# Binder design against a DUF4406 domain-containing protein

The binder covered a surface of helices and loops on a DUF4406 domain-containing protein from Desulfobacteraceae, where exposed aliphatic and aromatic side chains lay among charged ones. The structures and binding effects described here were a model's presumably sensible estimates, and none was measured.

Target sequence: MKPLKIYIAGRYSSDNIIDGLRNIGLGQQEAAFLFELGFAPFSPWWDRSFVLDNPNGDYSKQMFYDASLAWMEVSDAVYVISGKGDGGGVDAEIKRAGELMIPVFYEINDLLRWSEQVILTVEIG

Starting binder sequence: NKKYDEILKKFNELVKRLKDGDDDEDDEEVVDEIKEIAKEFASSGEDSRYAIQELLIAVQFIFIFSDSSNAPELASRVREALKELLQ

Computed backbone of the complex, before any changes:
Amino acid sequence: MKPLKIYIAGRYSSDNIIDGLRNIGLGQQEAAFLFELGFAPFSPWWDRSFVLDNPNGDYSKQMFYDASLAWMEVSDAVYVISGKGDGGGVDAEIKRAGELMIPVFYEINDLLRWSEQVILTVEIG
Amino acid sequence: NKKYDEILKKFNELVKRLKDGDDDEDDEEVVDEIKEIAKEFASSGEDSRYAIQELLIAVQFIFIFSDSSNAPELASRVREALKELLQ
Repeated sequence: MKPLKIYIAGRYSSDNIIDGLRNIGLGQQEAAFLFELGFAPFSPWWDRSFVLDNPNGDYSKQMFYDASLAWMEVSDAVYVISGKGDGGGVDAEIKRAGELMIPVFYEINDLLRWSEQVILTVEIG
Repeated sequence: NKKYDEILKKFNELVKRLKDGDDDEDDEEVVDEIKEIAKEFASSGEDSRYAIQELLIAVQFIFIFSDSSNAPELASRVREALKELLQ
């Protein structure tokens, strides 16, 4: 069975540098954690380096929102870090996941229980 | 590292000016100062270069995601000033 695709929803932006660096670090840590557990994690800050990798690019916040949302829409589940209802892009991702009936988890144990049930369903079915 | 802390202070000054909505005349001077300090810090080793790149990414996203009227200009100035670090 292919690893379940888990979109990690978390705040990239902040209004100060310290929180911004913390948001990136937390997201990277959660992605690595899920990866070790056998998931296929998608970290929306995969694109964090684009502003340096292609410095001539003209980037808008909407481009980043649209790209992240597109990846979320093809995931098996959404895992929200740093709490509930974070505003901005995270709230939009949670709403869209609900419209697509993609399950949303806030706690790792809930995600793990869900994943075990999915695996059992595939094995039986 | 004392130079990293100095760079962080300078970036925080830019972020504060962004939130205050002040005239951007002094912003260019702050960006130029950040560029020179970051260039010297990045040249001291690969770990230092990586650290400044992650800091720049974080600052760029603050500017890109800001609704302040001067945010696009600040994002552009910071990106232009620091393109040399990637060349």

The 87-residue, four-helix minibinder set its first helix against the target's Ile17 and Ile18. Its third helix reached from target Ile17 and Leu21 past Arg48 and Leu52 to Lys61 and Phe64, and its fourth touched target Leu52 and Pro55. Each step made replacements in the incumbent, the best binder so far, and was compared with it.

## 1. Positions 61 and 64

With tyrosine in place of Phe61 and glycine in place of Ile64, the binder was predicted to bind worse. Phe61 had rested against target Tyr12, Arg48, Val51 and Phe64, and Ile64 against target Lys61 and Phe64. No reliable pose emerged. Burying a hydroxyl or removing a nonpolar side chain could each have been costly.

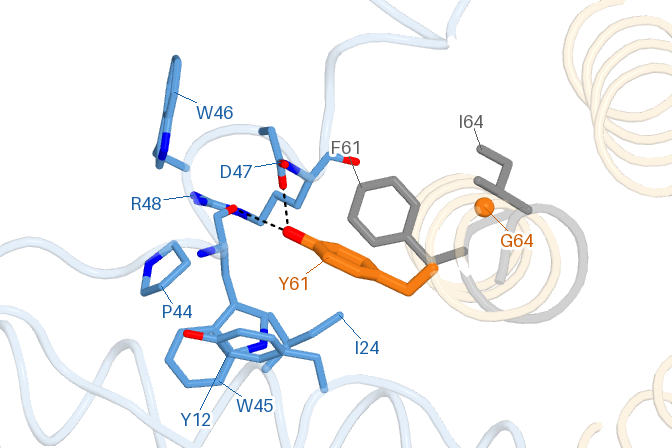
Tyrosine at 61 and glycine at 64 near target Tyr12 and Arg48, with old side chains gray, new ones orange and target residues blue. In every panel, a dashed line is a polar contact in that particular model; some don't hold up in repeat predictions, and the text doesn't count them.

## 2. Positions 12 and 61

Glutamine in place of Asn12, together with lysine in place of Phe61, gave worse predicted binding. Asn12 had touched target Ile17, and the variant could not be placed confidently. Lysine plausibly suited a largely nonpolar site beside target Arg48 poorly, though glutamine may have contributed.

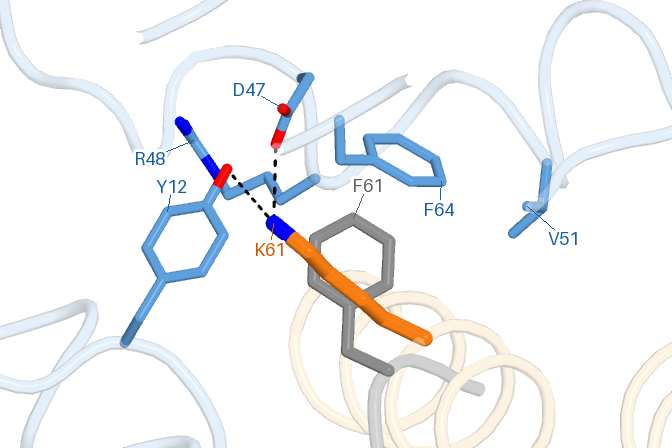
Lysine at 61 with target Tyr12, Arg48, Val51 and Phe64.

## 3. Position 15

Glutamate in place of Val15 was predicted to bind worse. Valine had leaned on target Ile17, and the new pose was uncertain. A carboxylate was probably unwelcome against that hydrocarbon and near the target's Asp15.

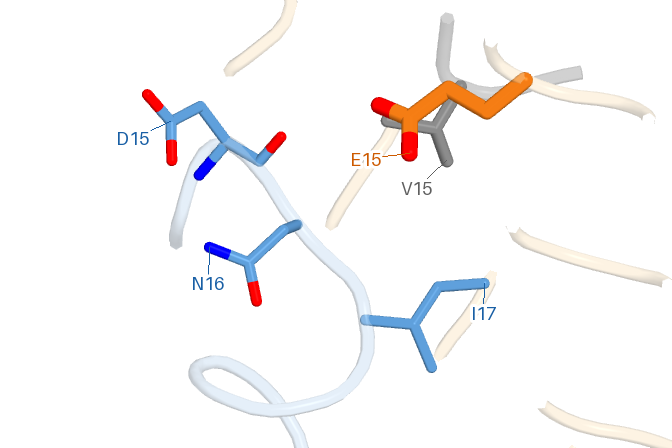
Glutamate at 15, overlaid on the earlier pose, with target Asp15, Asn16 and Ile17.

## 4. Positions 16 and 61

A variant with isoleucine in place of Lys16 and methionine in place of Phe61 was predicted to bind better, and became the incumbent. Position 16 made no lasting contact before or after. Methionine kept target Tyr12, Arg48 and Phe64 but lost Val51. Its flexible, nonpolar chain may have fitted more comfortably, although neither replacement was tested alone.

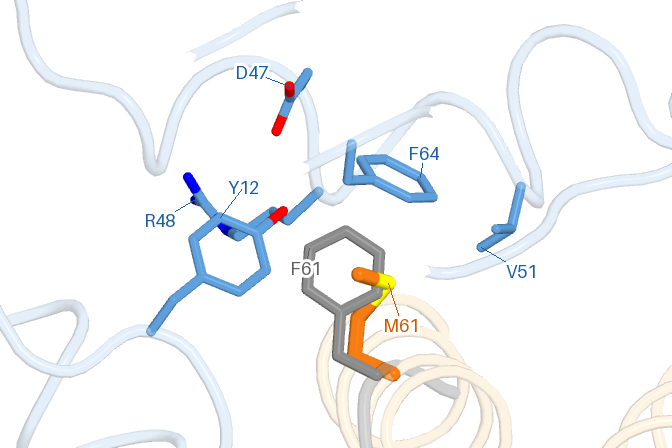
Methionine at 61 among target Tyr12, Arg48, Val51 and Phe64.

## 5. Positions 62 and 83

Predicted binding was worse with histidine in place of Ile62 and isoleucine in place of Lys83. Ile62 had lain against target Asn16 and Ile17, while Lys83 had touched target Pro55 and hydrogen-bonded to Asn56. With no dependable pose, either loss could have been responsible.

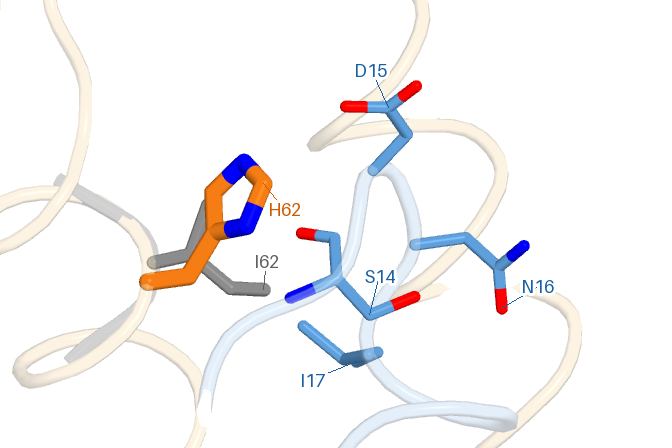
Histidine at 62 beside target Ser14 through Ile17.

## 6. Position 11

Leucine in place of Phe11 left predicted binding about the same, and was not kept. Both side chains only grazed target Ile17, so little contact seemed to be at stake.

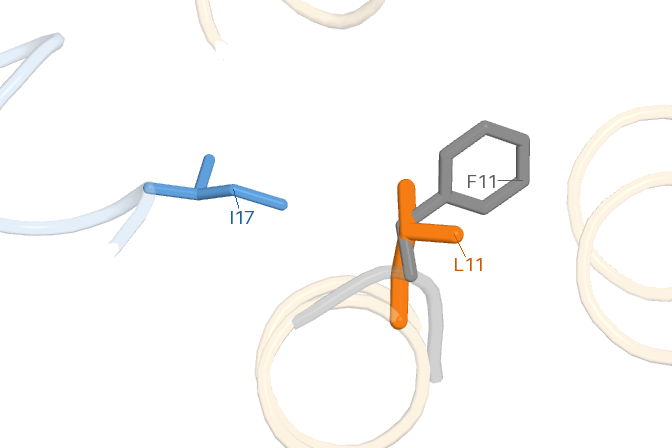
Leucine at 11 near target Ile17.

## 7. Positions 1 and 58

Serine in place of Asn1 and glutamine in place of Ala58 were together predicted to bind better, and both were carried forward. Position 1 had no stable contact either way. Alanine had only brushed target Ile17 and Leu21, whereas glutamine settled against both. Binder Ile57 also gained target Val51, and binder Lys83 drew against target Asn56. The longer side chain at 58 probably filled spare room, but its effect was not isolated.

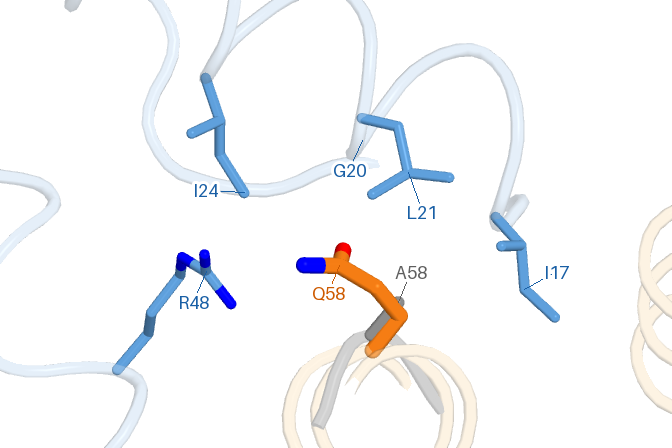
Glutamine at 58 with target Ile17, Leu21, Ile24 and Arg48.

## 8. Position 62

On its own, histidine in place of Ile62 was predicted to bind far worse. Isoleucine had fitted against target Asp15, Asn16 and Ile17, but histidine merely skimmed Ser14 and Asp15. Binder Val59 also lost target Ile17. A flat, polar ring apparently could not substitute for the branched hydrocarbon.

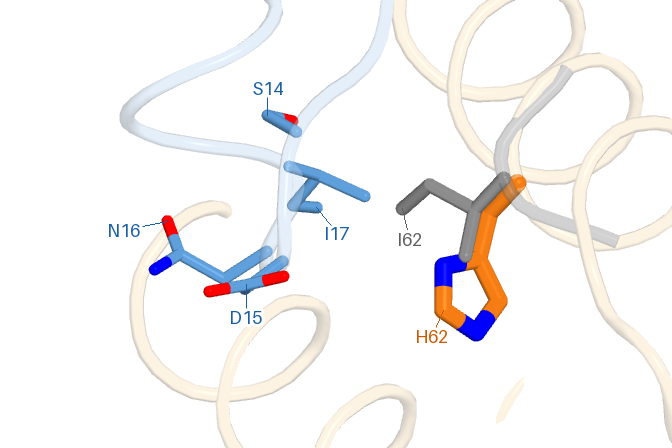
Histidine at 62 with target Ser14, Asp15, Asn16 and Ile17.

## 9. Position 65

Aspartate in place of Phe65 made predicted binding far worse. The ring had nestled among target Tyr12, Ser13, Lys61, Phe64 and Tyr65, and without it no credible pose was found. A short, charged side chain presumably left this aromatic pocket unfilled.

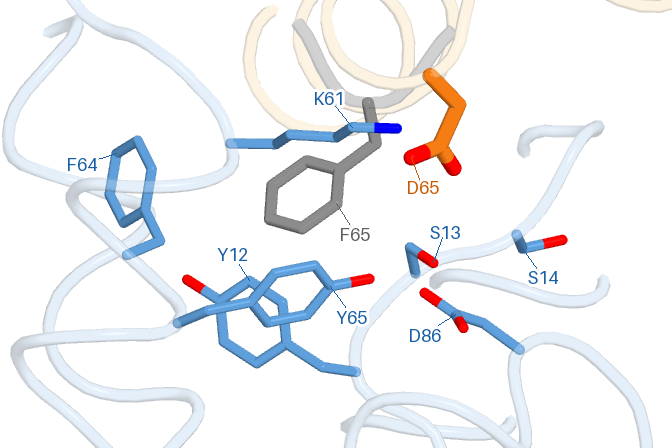
Aspartate at 65, overlaid on the earlier pose, among target Tyr12, Phe64 and Tyr65.

## 10. Position 4

The binder was predicted to bind worse with methionine in place of Tyr4. Tyrosine had lightly touched target Leu21, and methionine made no steady contact. So small a loss did not clearly explain the result.

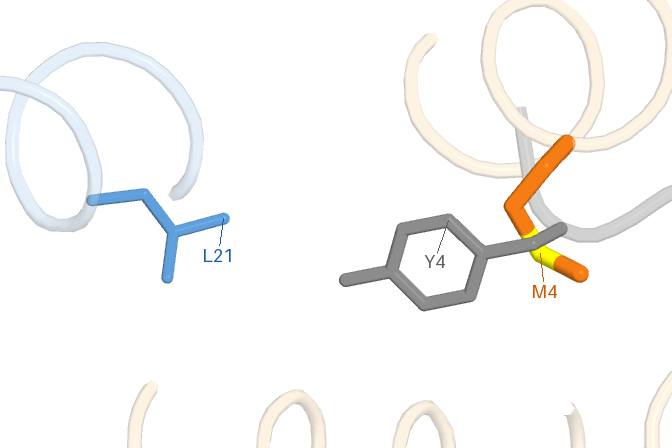
Methionine at 4 with target Leu21.

## 11. Positions 11 and 54

Tyrosine in place of Phe11, paired with arginine in place of Glu54, was predicted to bind far worse. Phe11 had been marginal to the interface, but Glu54 had formed a salt bridge with target Arg48. The pose became unreliable. Reversing that charge was a likely cause, though tyrosine could not be excluded.

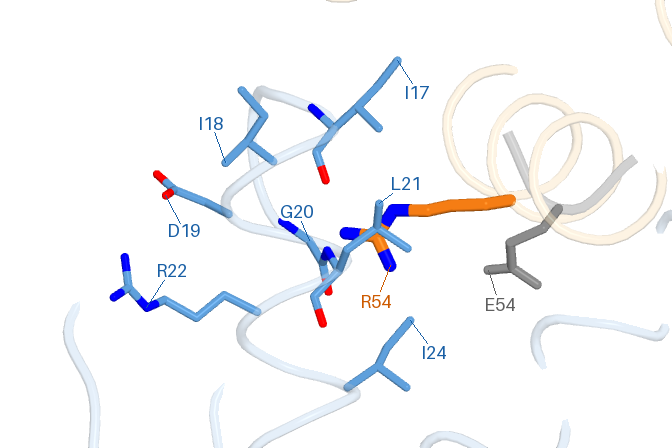
Arginine at 54, overlaid on the earlier pose, near target Ile17, Leu21 and Arg22.

## 12. Position 65

Far worse binding was predicted for isoleucine in place of Phe65. As with aspartate, no trustworthy pose remained. Being hydrophobic was evidently insufficient: the pocket lined by target Tyr12, Phe64 and Tyr65 seemed to need a ring's size and shape.

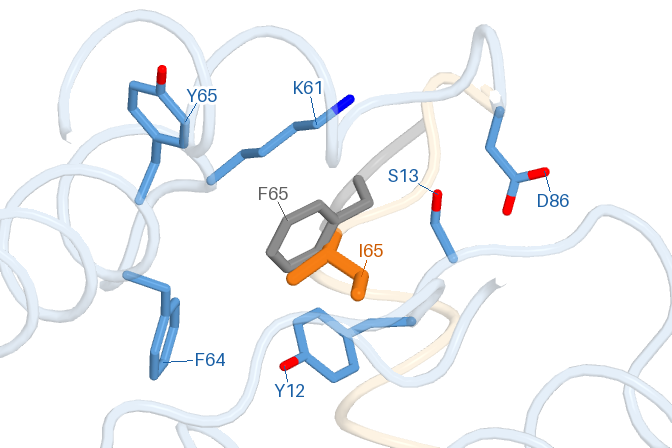
Isoleucine at 65 among target Tyr12, Phe64 and Tyr65.

## 13. Positions 11 and 83

With tyrosine in place of Phe11 and leucine in place of Lys83, the prediction was far worse binding. The variant had no convincing pose. Leucine could not supply lysine's hydrogen bond to target Asn56, but Tyr11, shared with step 11, was also a suspect.

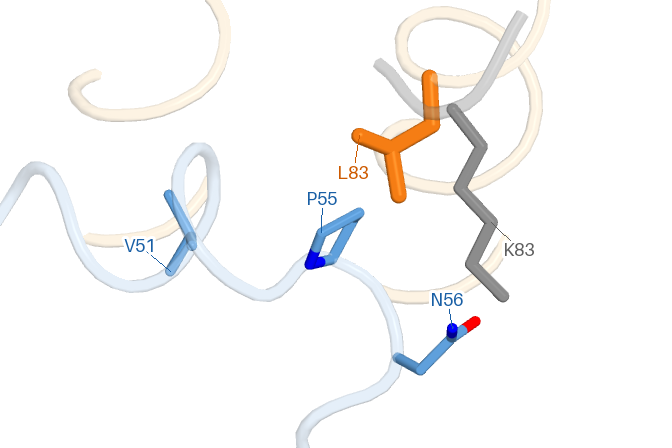
Leucine at 83, overlaid on the earlier pose, with target Val51, Pro55 and Asn56.

## 14. Position 85

Tyrosine in place of Leu85 was predicted to bind far better, and this variant became the incumbent. Neither residue held any contact with the target. Elsewhere, binder Ile16 gained target Asn16 and binder Leu56 gained target Leu52, while binder Ile57, Val59 and Arg79 lost target Val51, Ile17 and Pro55, respectively. The helices may have shifted, but the contacts did not account for the size of the gain.

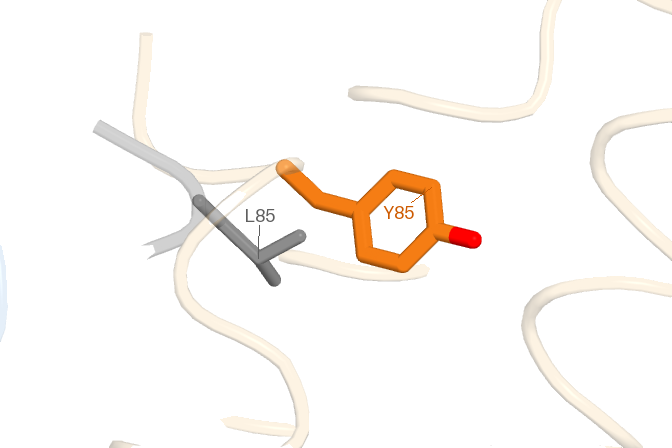
Tyrosine at 85, with no target residue close enough to be drawn.

## 15. Position 54

Leucine in place of Glu54 led to far worse predicted binding. Glutamate had touched target Leu21 and paired with Arg48, and leucine did neither. Binder Met61 and Phe65 also lost target Tyr12. This single replacement suggested that the salt bridge helped seat the third helix.

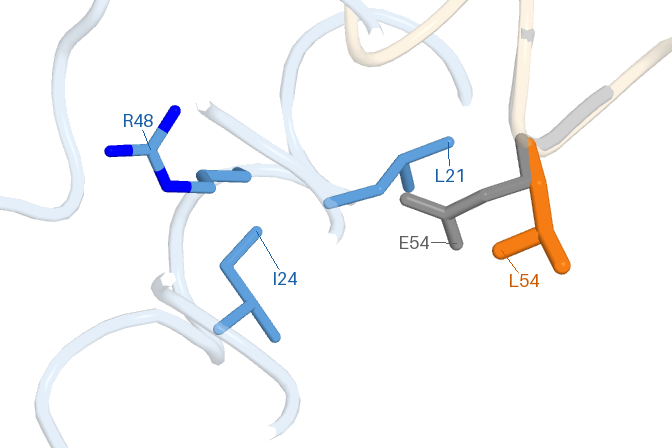
Leucine at 54 with target Leu21, Ile24 and Arg48.

## 16. Positions 11 and 83

Combining leucine in place of Phe11 with isoleucine in place of Lys83 was predicted to bind far worse. Leucine pressed closer to target Ile17, and position 83 now lacked steady contact with either side chain. Despite gains elsewhere, binder Leu8, Asn12 and Val15 lost target Leu21, Ile18 and Ile17, respectively. The first helix may have been displaced, though by which replacement was unclear.

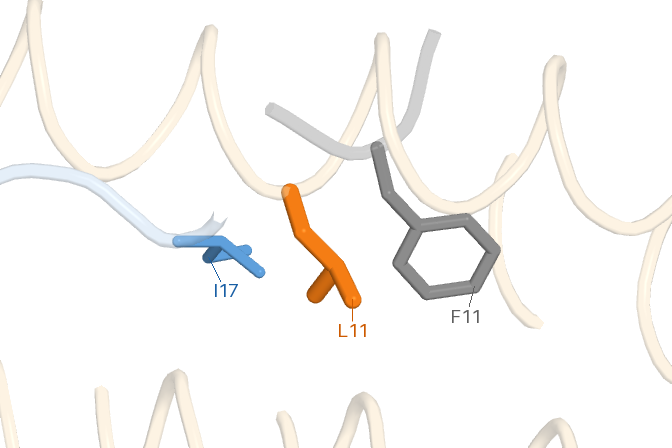
Leucine at 11 beside target Ile17.

## 17. Positions 43 and 62

Valine in place of Ser43 with histidine in place of Ile62 also had far worse predicted binding. Position 43 stayed clear of the target, while histidine traded isoleucine's close fit for glancing contact with target Ser14 through Ile17. Given step 8, histidine was the likelier cause.

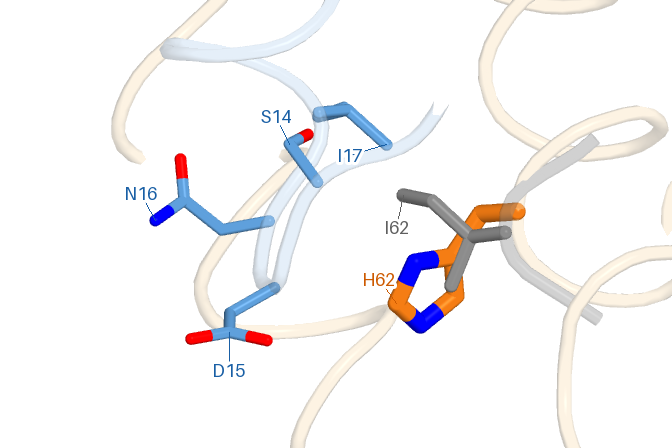
Histidine at 62 alongside target Ser14 through Ile17.

## 18. Positions 15 and 60

The variant with serine in place of Val15 and isoleucine in place of Gln60 was predicted to bind far worse. Position 15 still touched target Ile17 and position 60 still touched target Val51, and new contacts appeared elsewhere. The contacts therefore left the result unexplained, although serine offered less nonpolar surface.

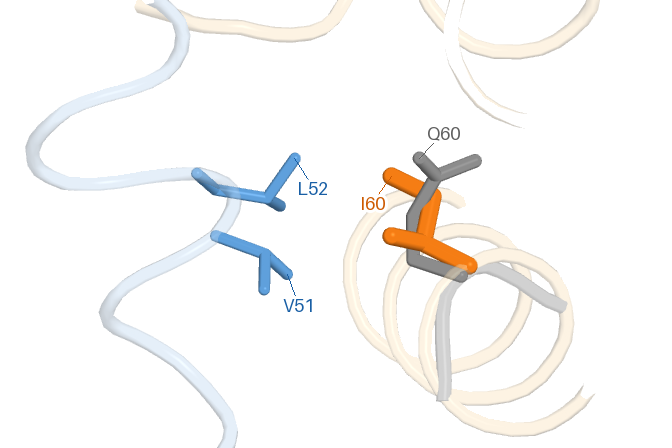
Isoleucine at 60 with target Val51 and Leu52.

## 19. Positions 15 and 62

For serine in place of Val15 plus histidine in place of Ile62, binding was predicted to be far worse. Serine retained target Ile17, but histidine lost it and only brushed target Ser14 through Asn16. Binder Asn12 gained a hydrogen bond to the backbone of target Ile18, apparently too little to compensate.

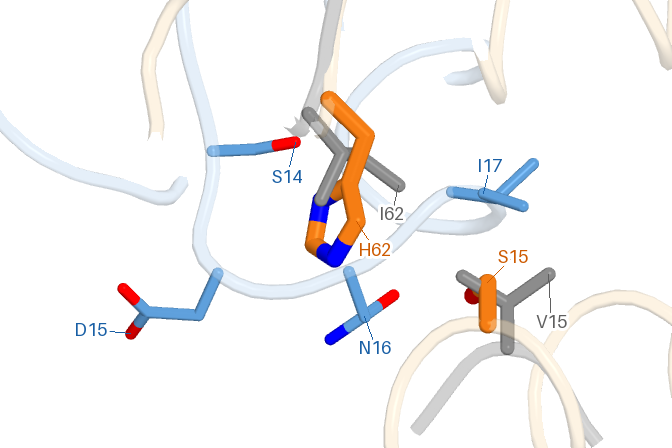
Serine at 15 and histidine at 62 with target Ser14 through Ile17.

## The resulting design

The best design came from step 14 and carried Ser1, Ile16, Gln58, Met61 and Tyr85. It had a confidently modelled interface and was predicted to bind far better than the start.

Final binder sequence: SKKYDEILKKFNELVIRLKDGDDDEDDEEVVDEIKEIAKEFASSGEDSRYAIQELLIQVQMIFIFSDSSNAPELASRVREALKEYLQ

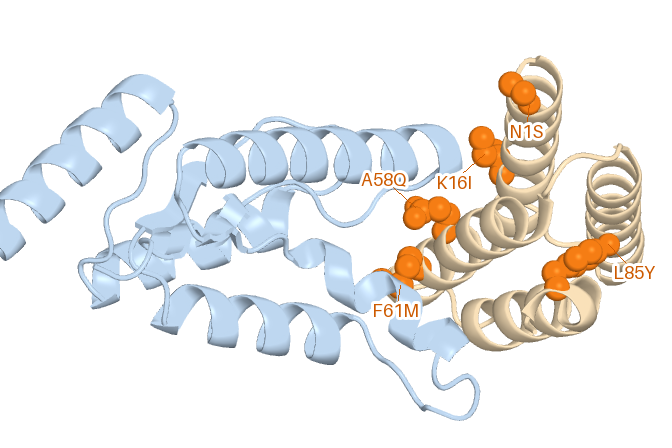
The final complex, with the target pale blue, the binder pale orange and side chains differing from the start as orange spheres.

## What this target wanted

The predictions favored three anchors on the binder's third helix: phenylalanine at 65 in the target's aromatic pocket, isoleucine at 62 against target Asp15 through Ile17, and glutamate at 54 opposite target Arg48. Valine at 15 suited target Ile17, and tyrosine was favored at both 4 and 85 for less evident reasons. Methionine at 61 and glutamine at 58 were favored as members of pairs. Binder Ile57, Ile64 and Asp67, the last paired with target Lys61, also contributed contacts but were never varied alone.

The predictions argued against aspartate or isoleucine at 65, histidine at 62, glutamate at 15 and loss of the acid at 54. Tyrosine at 11, serine at 15, tyrosine or lysine at 61 and aliphatic residues at 83 were disfavored less certainly, having appeared only alongside other replacements.